Designing a minibinder against Immunity protein 70

A phenylalanine in a loop of the bacterial Immunity protein 70 is the landmark of this site. In the starting complex, a 92-residue minibinder surrounds its ring with side chains from one strand and one helix. Nothing here is measured: the structures and all changes in binding are a model's predictions.

Target sequence: MAVGLKVKFNWYQIGESELLYSFFSTIAYNLENNIWGSKFPTIMIDLYQGKVDVDKLQFVEQELQTIRNELSLLPVNKLIWNIDDLSKMPPWGTNISKDIRNLSDYYVTSDGNNLLDVLFKAINKAKELKSYLEISSI

Starting binder: MLKFSGTMEEYRLYDEELDTEYVITAGNGLLIFEIDGERYVAEDVYEVDELVEMLRQIKSDGYLSRDSAEQIIDALNLDDEDAEAVRAILDE

Predicted complex (target, then binder):
Amino acid sequence: MAVGLKVKFNWYQIGESELLYSFFSTIAYNLENNIWGSKFPTIMIDLYQGKVDVDKLQFVEQELQTIRNELSLLPVNKLIWNIDDLSKMPPWGTNISKDIRNLSDYYVTSDGNNLLDVLFKAINKAKELKSYLEISSI
Amino acid sequence: MLKFSGTMEEYRLYDEELDTEYVITAGNGLLIFEIDGERYVAEDVYEVDELVEMLRQIKSDGYLSRDSAEQIIDALNLDDEDAEAVRAILDE
Repeated sequence: MAVGLKVKFNWYQIGESELLYSFFSTIAYNLENNIWGSKFPTIMIDLYQGKVDVDKLQFVEQELQTIRNELSLLPVNKLIWNIDDLSKMPPWGTNISKDIRNLSDYYVTSDGNNLLDVLFKAINKAKELKSYLEISSI
Repeated sequence: MLKFSGTMEEYRLYDEELDTEYVITAGNGLLIFEIDGERYVAEDVYEVDELVEMLRQIKSDGYLSRDSAEQIIDALNLDDEDAEAVRAILDE
């Protein structure tokens, strides 16, 4: 089952739900002092719950730009695989490409794209189509 | 009524007017178009209206001509009424 982003008929693949949860976990722990949604409510609440309405697309974009900038300052060893159990590690351990230098590069979709790039692409399409953005499975 | 209740089928088309390749996957109520690096997905496709709505977006993106519309009609084995609904998109 593939998790992805859907904007009307456009589909953008993400991959395993555990990877996506790690993305949210890493933000909450490192950027929000473990207070989920306290700094980036549109990403951490609206998107996390699966839908960003049209009137919030500019806010989700602004939050995501800040997230990208702040993650780019953090080394990969600051990742949080699962905020509900800090002992959990990614299945590949520390075996990652040397091209991944910080947390803004860490999250890669199952079809090989930077997750942050995919999120911006979906947000831009949603703005273009004047449509909500959702997380779904196909 | 459009129903793809069997195994997933894949159709490969080439639109000569647009110089564009299409990969269409259909089955179990799911319809997926992959065109020039873009992916379009419609779920629970039981009426031609959902197909028409998706094709309107594909046309708006520059990926539908009469050539590909006729090939899509043939590939999806649309009856005459549904085929005319698809053709009508090109007159909009």

The binder's fourth strand pairs with the target through backbone hydrogen bonds, R39 to target W11 and V41 to target F9, the landmark phenylalanine. Binder Y40 and A42 lie against F9, as do E50, E53, M54 and Q57 of the binder's first helix. Each variant carries substitutions in the current lead, initially this starting binder.

The first variant, E38R with E43L in the fourth strand, is predicted to destabilize the complex greatly. Binder E38 loses its salt bridge to target K121, and arginine finds no lasting partner. Leucine at 43, like the glutamate before it, only grazes the target. Reversing a charge near a lysine is a plausible cost, but the two effects cannot be separated.

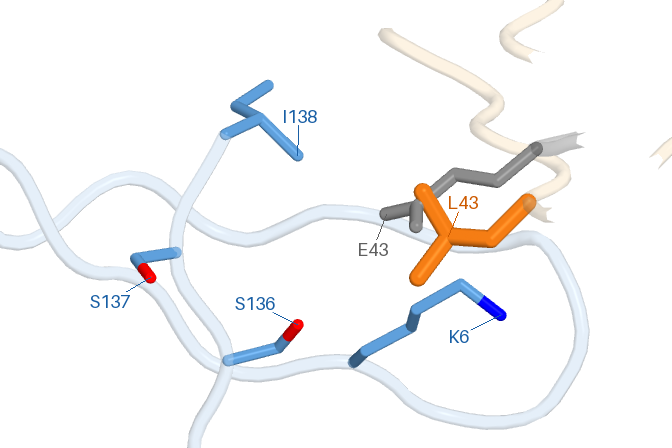
E43L beside target K6, S136, S137 and I138, with the old side chain gray, the new one orange and target residues blue. Dashes in these pictures mark polar contacts in a single prediction; some don't hold up in repeat predictions, and the text doesn't count them.

R39L with E53Q is expected to be a weaker binder. Leucine keeps the backbone pairing and side-chain contact with target W11 but cannot make arginine's hydrogen bond to target Q13. Glutamine at 53 still meets target F9, so the missing bond is the more visible explanation.

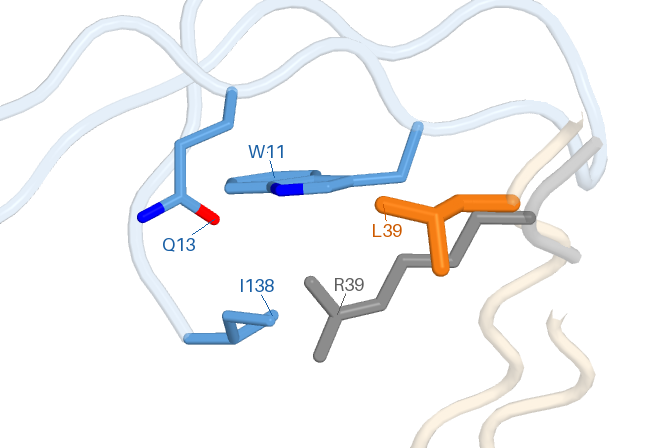
R39L with target W11, Q13 and I138.

Combining E50R and Q57S in the helix leaves predicted stability about unchanged. Both positions still touch target F9, although serine drops the glutamine's hydrogen bond to target N10. That bond may be worth little, unless the other substitution offsets its loss.

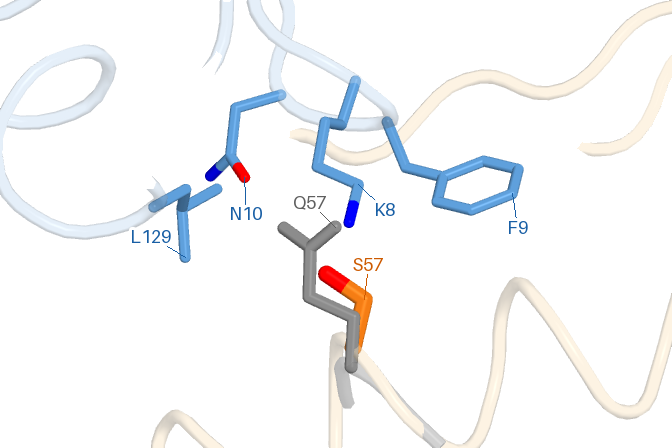
Q57S near target K8, F9, N10 and L129.

With Y40V and E50D, the binder is far less likely to bind, by the model, which cannot place it reliably. The original tyrosine lies against target F9 and N10, and the glutamate against F9. Shortening both may leave that loop poorly covered.

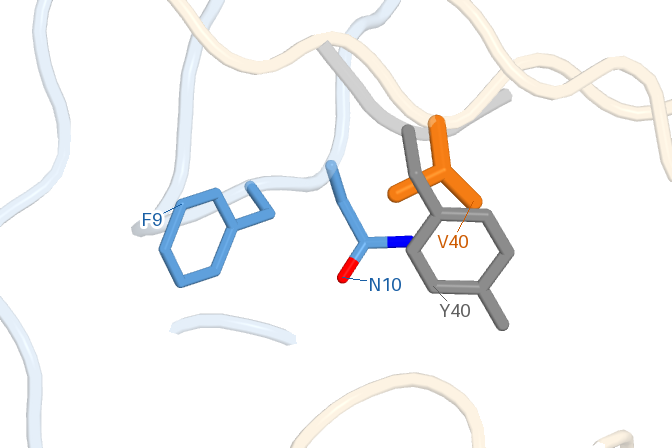
Y40V superimposed on the earlier design's pose, with target F9 and N10.

R39P with E53D is predicted to destabilize the complex severely, and no dependable arrangement emerges. Proline lacks an amide hydrogen and fits strands poorly, so it could disrupt the pairing with target W11. Aspartate also shortens a side chain that reaches target F9.

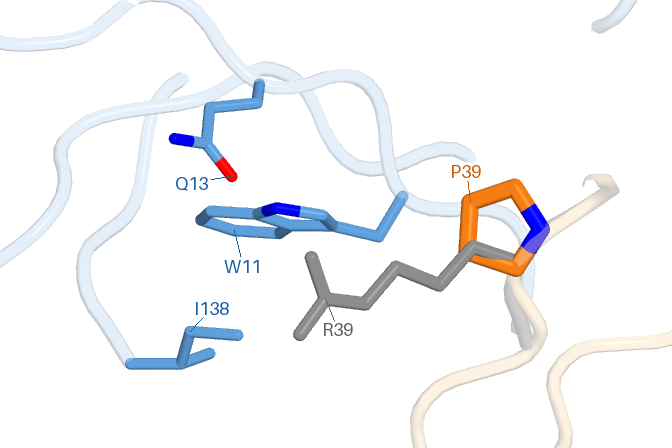
R39P overlaid on the earlier design's pose, beside target W11, Q13 and I138.

A variant carrying E38W and E50R is expected to be a much weaker binder. Its position on the target is uncertain. Since E50R is tolerated alongside Q57S, suspicion falls on the bulky tryptophan replacing the partner of target K121, though it is not tested alone.

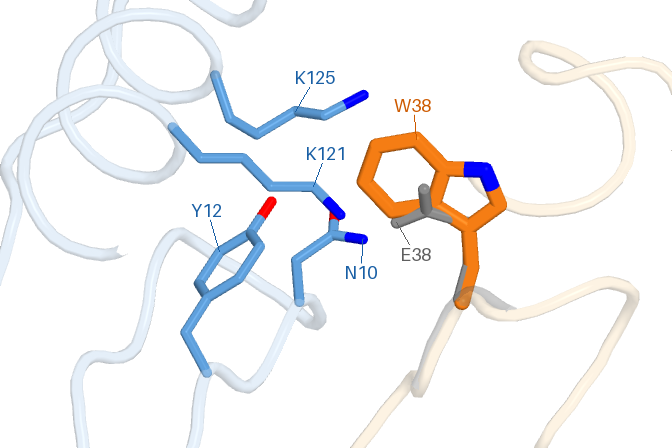
E38W placed on the earlier design's pose, among target N10, Y12, K121 and K125.

The single substitution Q57Y is predicted to stabilize the complex. Tyrosine keeps glutamine's contact with target F9 and its hydrogen bond to N10, while also lying against target K8, N10 and L129. Elsewhere, binder R39 gains a salt bridge to target D111, binder E50 leaves F9, and binder D61 is no longer near the like charge of target E128. A broad ring seems to cover this patch better than a narrow amide. This variant becomes the current lead.

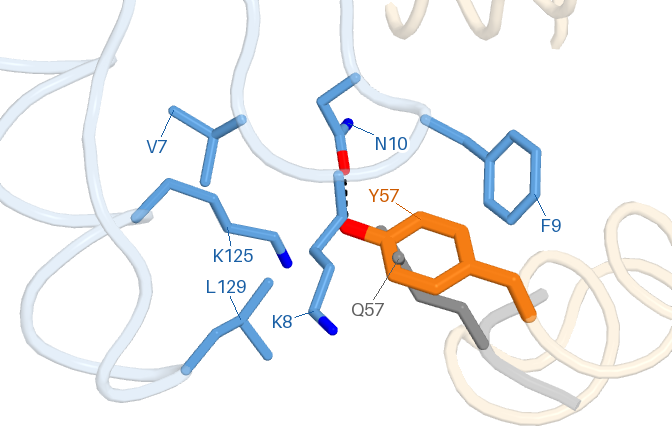
Q57Y with target V7, K8, F9, N10, K125 and L129.

Y57L with D61G makes binding less likely, by the model. Leucine retains target F9 and L129 but gives up K8 and N10, although binder E50 returns to F9. Glycine removes the salt bridge that D61 makes to target K125 in the current lead, and may loosen the helix. Either substitution could account for the decline.

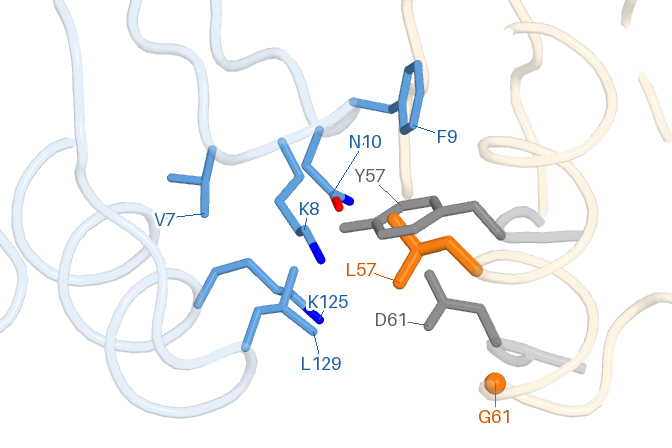
Y57L and D61G near target K8, F9, N10, K125 and L129.

Y40I and D61M together yield what is expected to be a weaker binder. Isoleucine still touches target F9 and N10, though it has no ring to offer them. Methionine forfeits the salt bridge to target K125 and only brushes N10, while binder E38 trades its bridge to target K121 for a hydrogen bond to N10. The lost charge pairs and the lost ring may both matter.

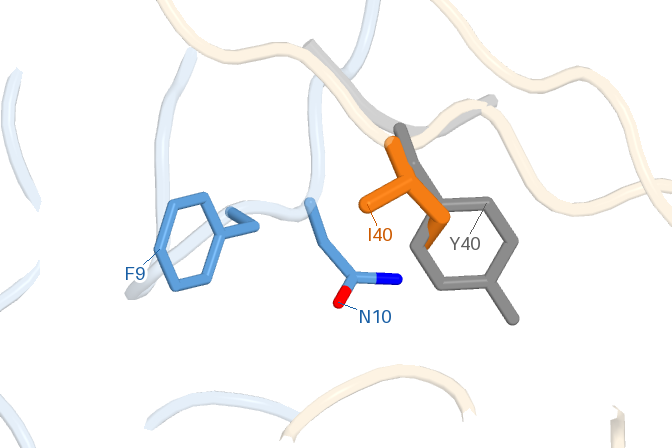
Y40I against target F9 and N10.

For Y57T, the prediction is a strongly destabilized complex. Threonine scarcely reaches target F9 and N10 and misses K8 and L129. Binder E50 regains F9, but binder D61 again sits near target E128. A short, branched side chain, also unfavorable in helices, apparently cannot replace the ring.

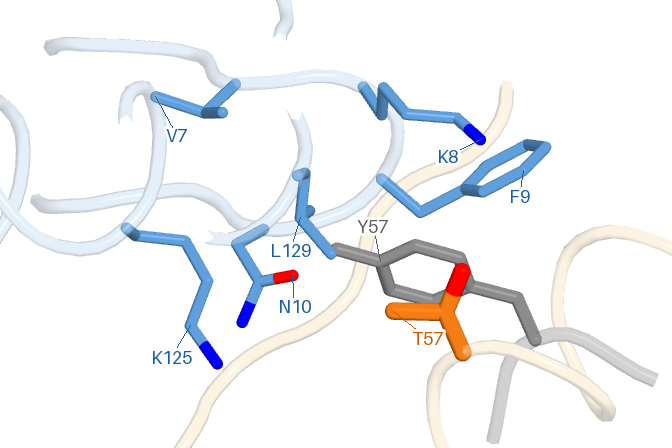
Y57T beside target K8, F9, N10 and L129.

Two charge reversals, E43K and E53R, make the design more likely to bind, by the model. Where glutamate 43 merely skims the target's C-terminal end, lysine hydrogen-bonds to S136 and the backbone of S137 and rests on I138. Arginine at 53 maintains contact with target F9. Binder L30, V41 and E50 pick up target I138, K6 and F9, respectively. Binder E38 loses its bridge to target K121, so that pair appears dispensable here. The new contacts suggest a role for lysine's reach, but neither substitution is isolated. Both join Y57 in the current lead.

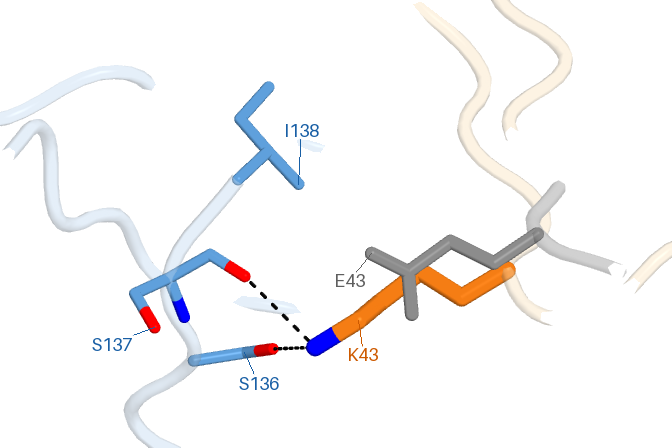
E43K alongside target S136, S137 and I138.

L30Y with Y40S is expected to give a far weaker binder, and the model finds no convincing placement for it. Serine removes the ring that meets target F9 and N10, while tyrosine in the third strand may crowd the leucine's spot against target I138. The result resembles that of the Y40V variant, hinting that position 40 needs bulk.

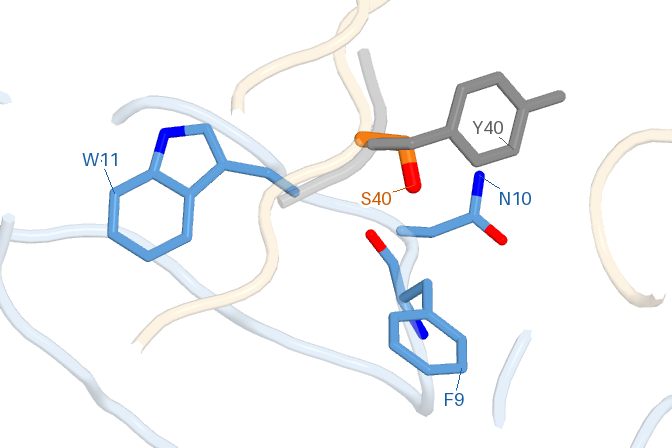
Y40S superimposed on the earlier design's pose, with target F9, N10 and W11.

Pairing F4L with the reversion Y57Q is predicted to destabilize the complex greatly. Binder position 4, in a loop, has no persistent target contact in either form. Glutamine hydrogen-bonds to target N10 and the backbone of F9, yet loses K8 and L129. Binder L30 and V41 also lose their packing against target I138 and K6. An extra hydrogen bond seems a poor exchange for the ring's surface.

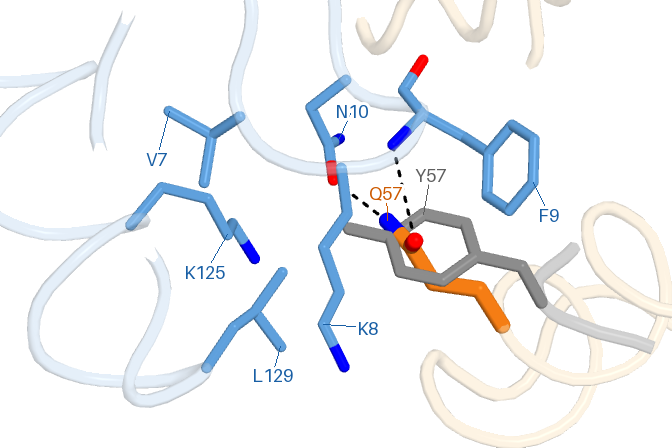
Y57Q among target K8, F9, N10 and L129.

E34D with V41M is expected to be a stronger binder. Methionine preserves the backbone bonds to target K6 and F9 and the packing against K6 and W11. It also reaches target I138, which valine does not in the preceding lead, while binder K43 comes off that side chain. Binder position 34, in the third strand, makes no lasting contact before or after, so the longer nonpolar chain at 41 is the likelier cause, though unproven. Both substitutions are carried into the current lead.

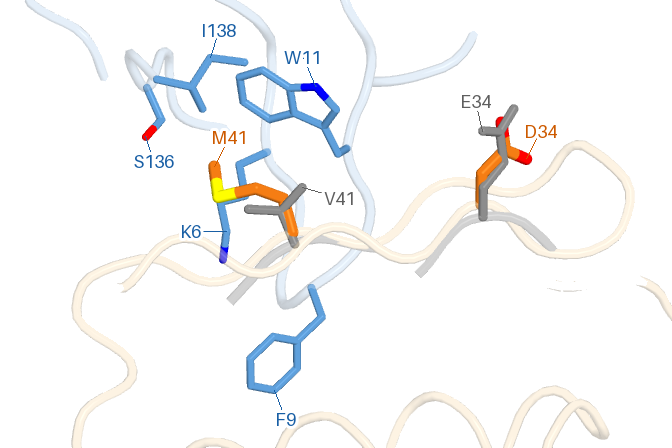
V41M and E34D with target K6, F9, W11, S136 and I138.

After Y57F, the design is about as likely to bind as before, by the model. Phenylalanine covers the same target residues, K8, F9, N10 and L129, without the hydrogen bond to N10. Removing only the hydroxyl is a clean comparison, and it suggests that the ring supplies most of the benefit. The current lead keeps tyrosine.

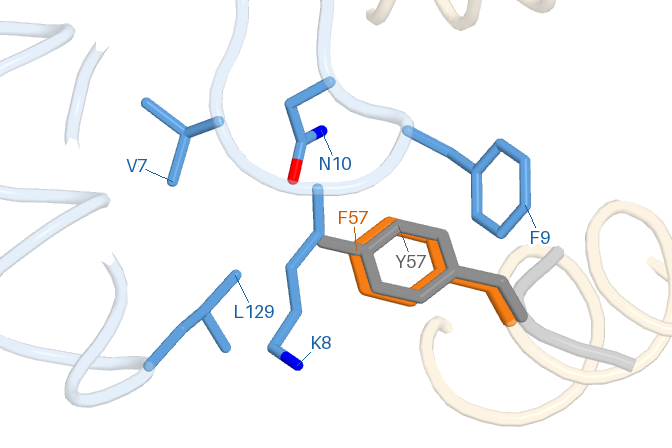
Y57F next to target V7, K8, F9, N10 and L129.

A42L and E50M are together predicted to destabilize the complex. Leucine touches target F9 as alanine does, whereas methionine loses the glutamate's hold on it. Binder K43 recovers a hydrogen bond to target S136. Crowding at 42 or the lost contact at 50 could be responsible; the contacts do not settle which.

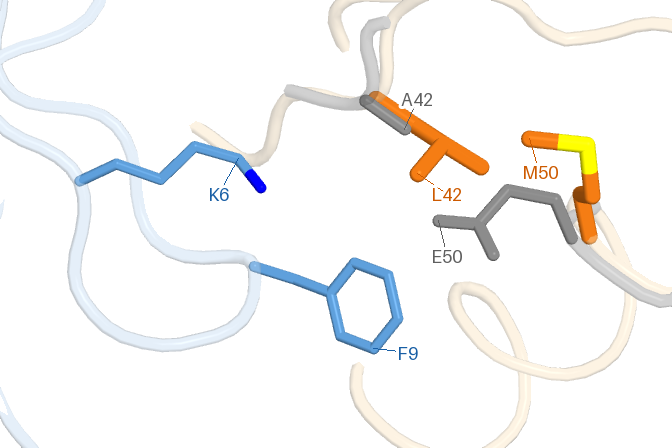
A42L and E50M near target K6 and F9.

With L30M and Y57R, a much weaker binder is expected. Methionine at 30 keeps the contact with target I138, but binder M41 loses it. Arginine touches target F9 and L129 and hydrogen-bonds to N10, yet gives up K8 and brings a positive charge close to target K125. Repulsion and reduced coverage probably both contribute.

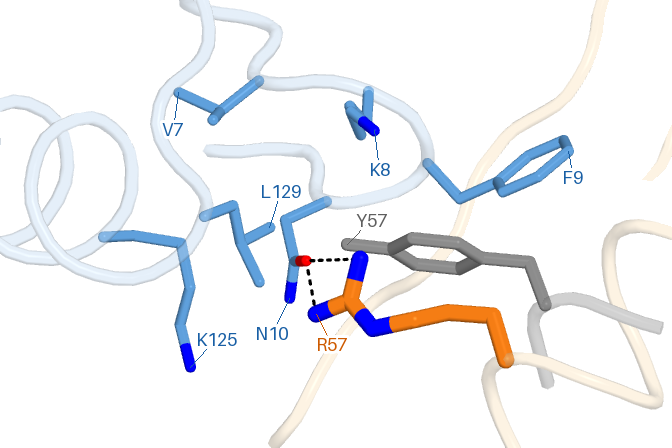
Y57R with target K8, F9, N10, K125 and L129.

The best design overall carries E34D, V41M, E43K, E53R and Q57Y. It is expected to be a far stronger binder than the starting design, and its interface is modelled with confidence.

Final binder: MLKFSGTMEEYRLYDEELDTEYVITAGNGLLIFDIDGERYMAKDVYEVDELVRMLRYIKSDGYLSRDSAEQIIDALNLDDEDAEAVRAILDE

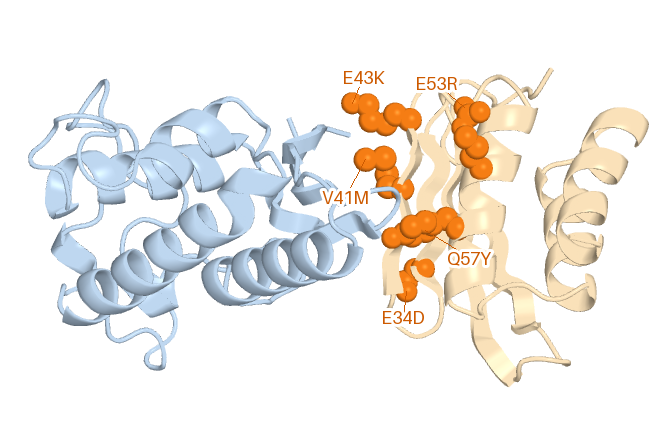
The whole final complex, with the target pale blue, the binder pale orange and side chains that differ from the start as orange spheres.

The predictions favor a binder that pairs a strand with the target backbone at F9 and W11 and encloses the F9 ring with side chains from positions 40, 42, 50, 53, 54 and 57. The clearest preference is for an aromatic residue at binder position 57, tyrosine or phenylalanine, spanning target K8, F9, N10 and L129.

The other preferences rest on paired substitutions and are less certain. They point to arginine at 39 for target Q13 and D111, tyrosine at 40 for target F9 and N10, methionine at 41 for target K6, W11 and I138, and lysine at 43 for the target's C-terminal end, accompanied by arginine at 53. Leucine at 30 and a small residue at 42 appear worth keeping. The predictions argue against proline in the pairing strand, small side chains at 40, arginine or tryptophan at 38, and giving up the ring at 57, whether for a smaller side chain or for a positive charge beside target K125.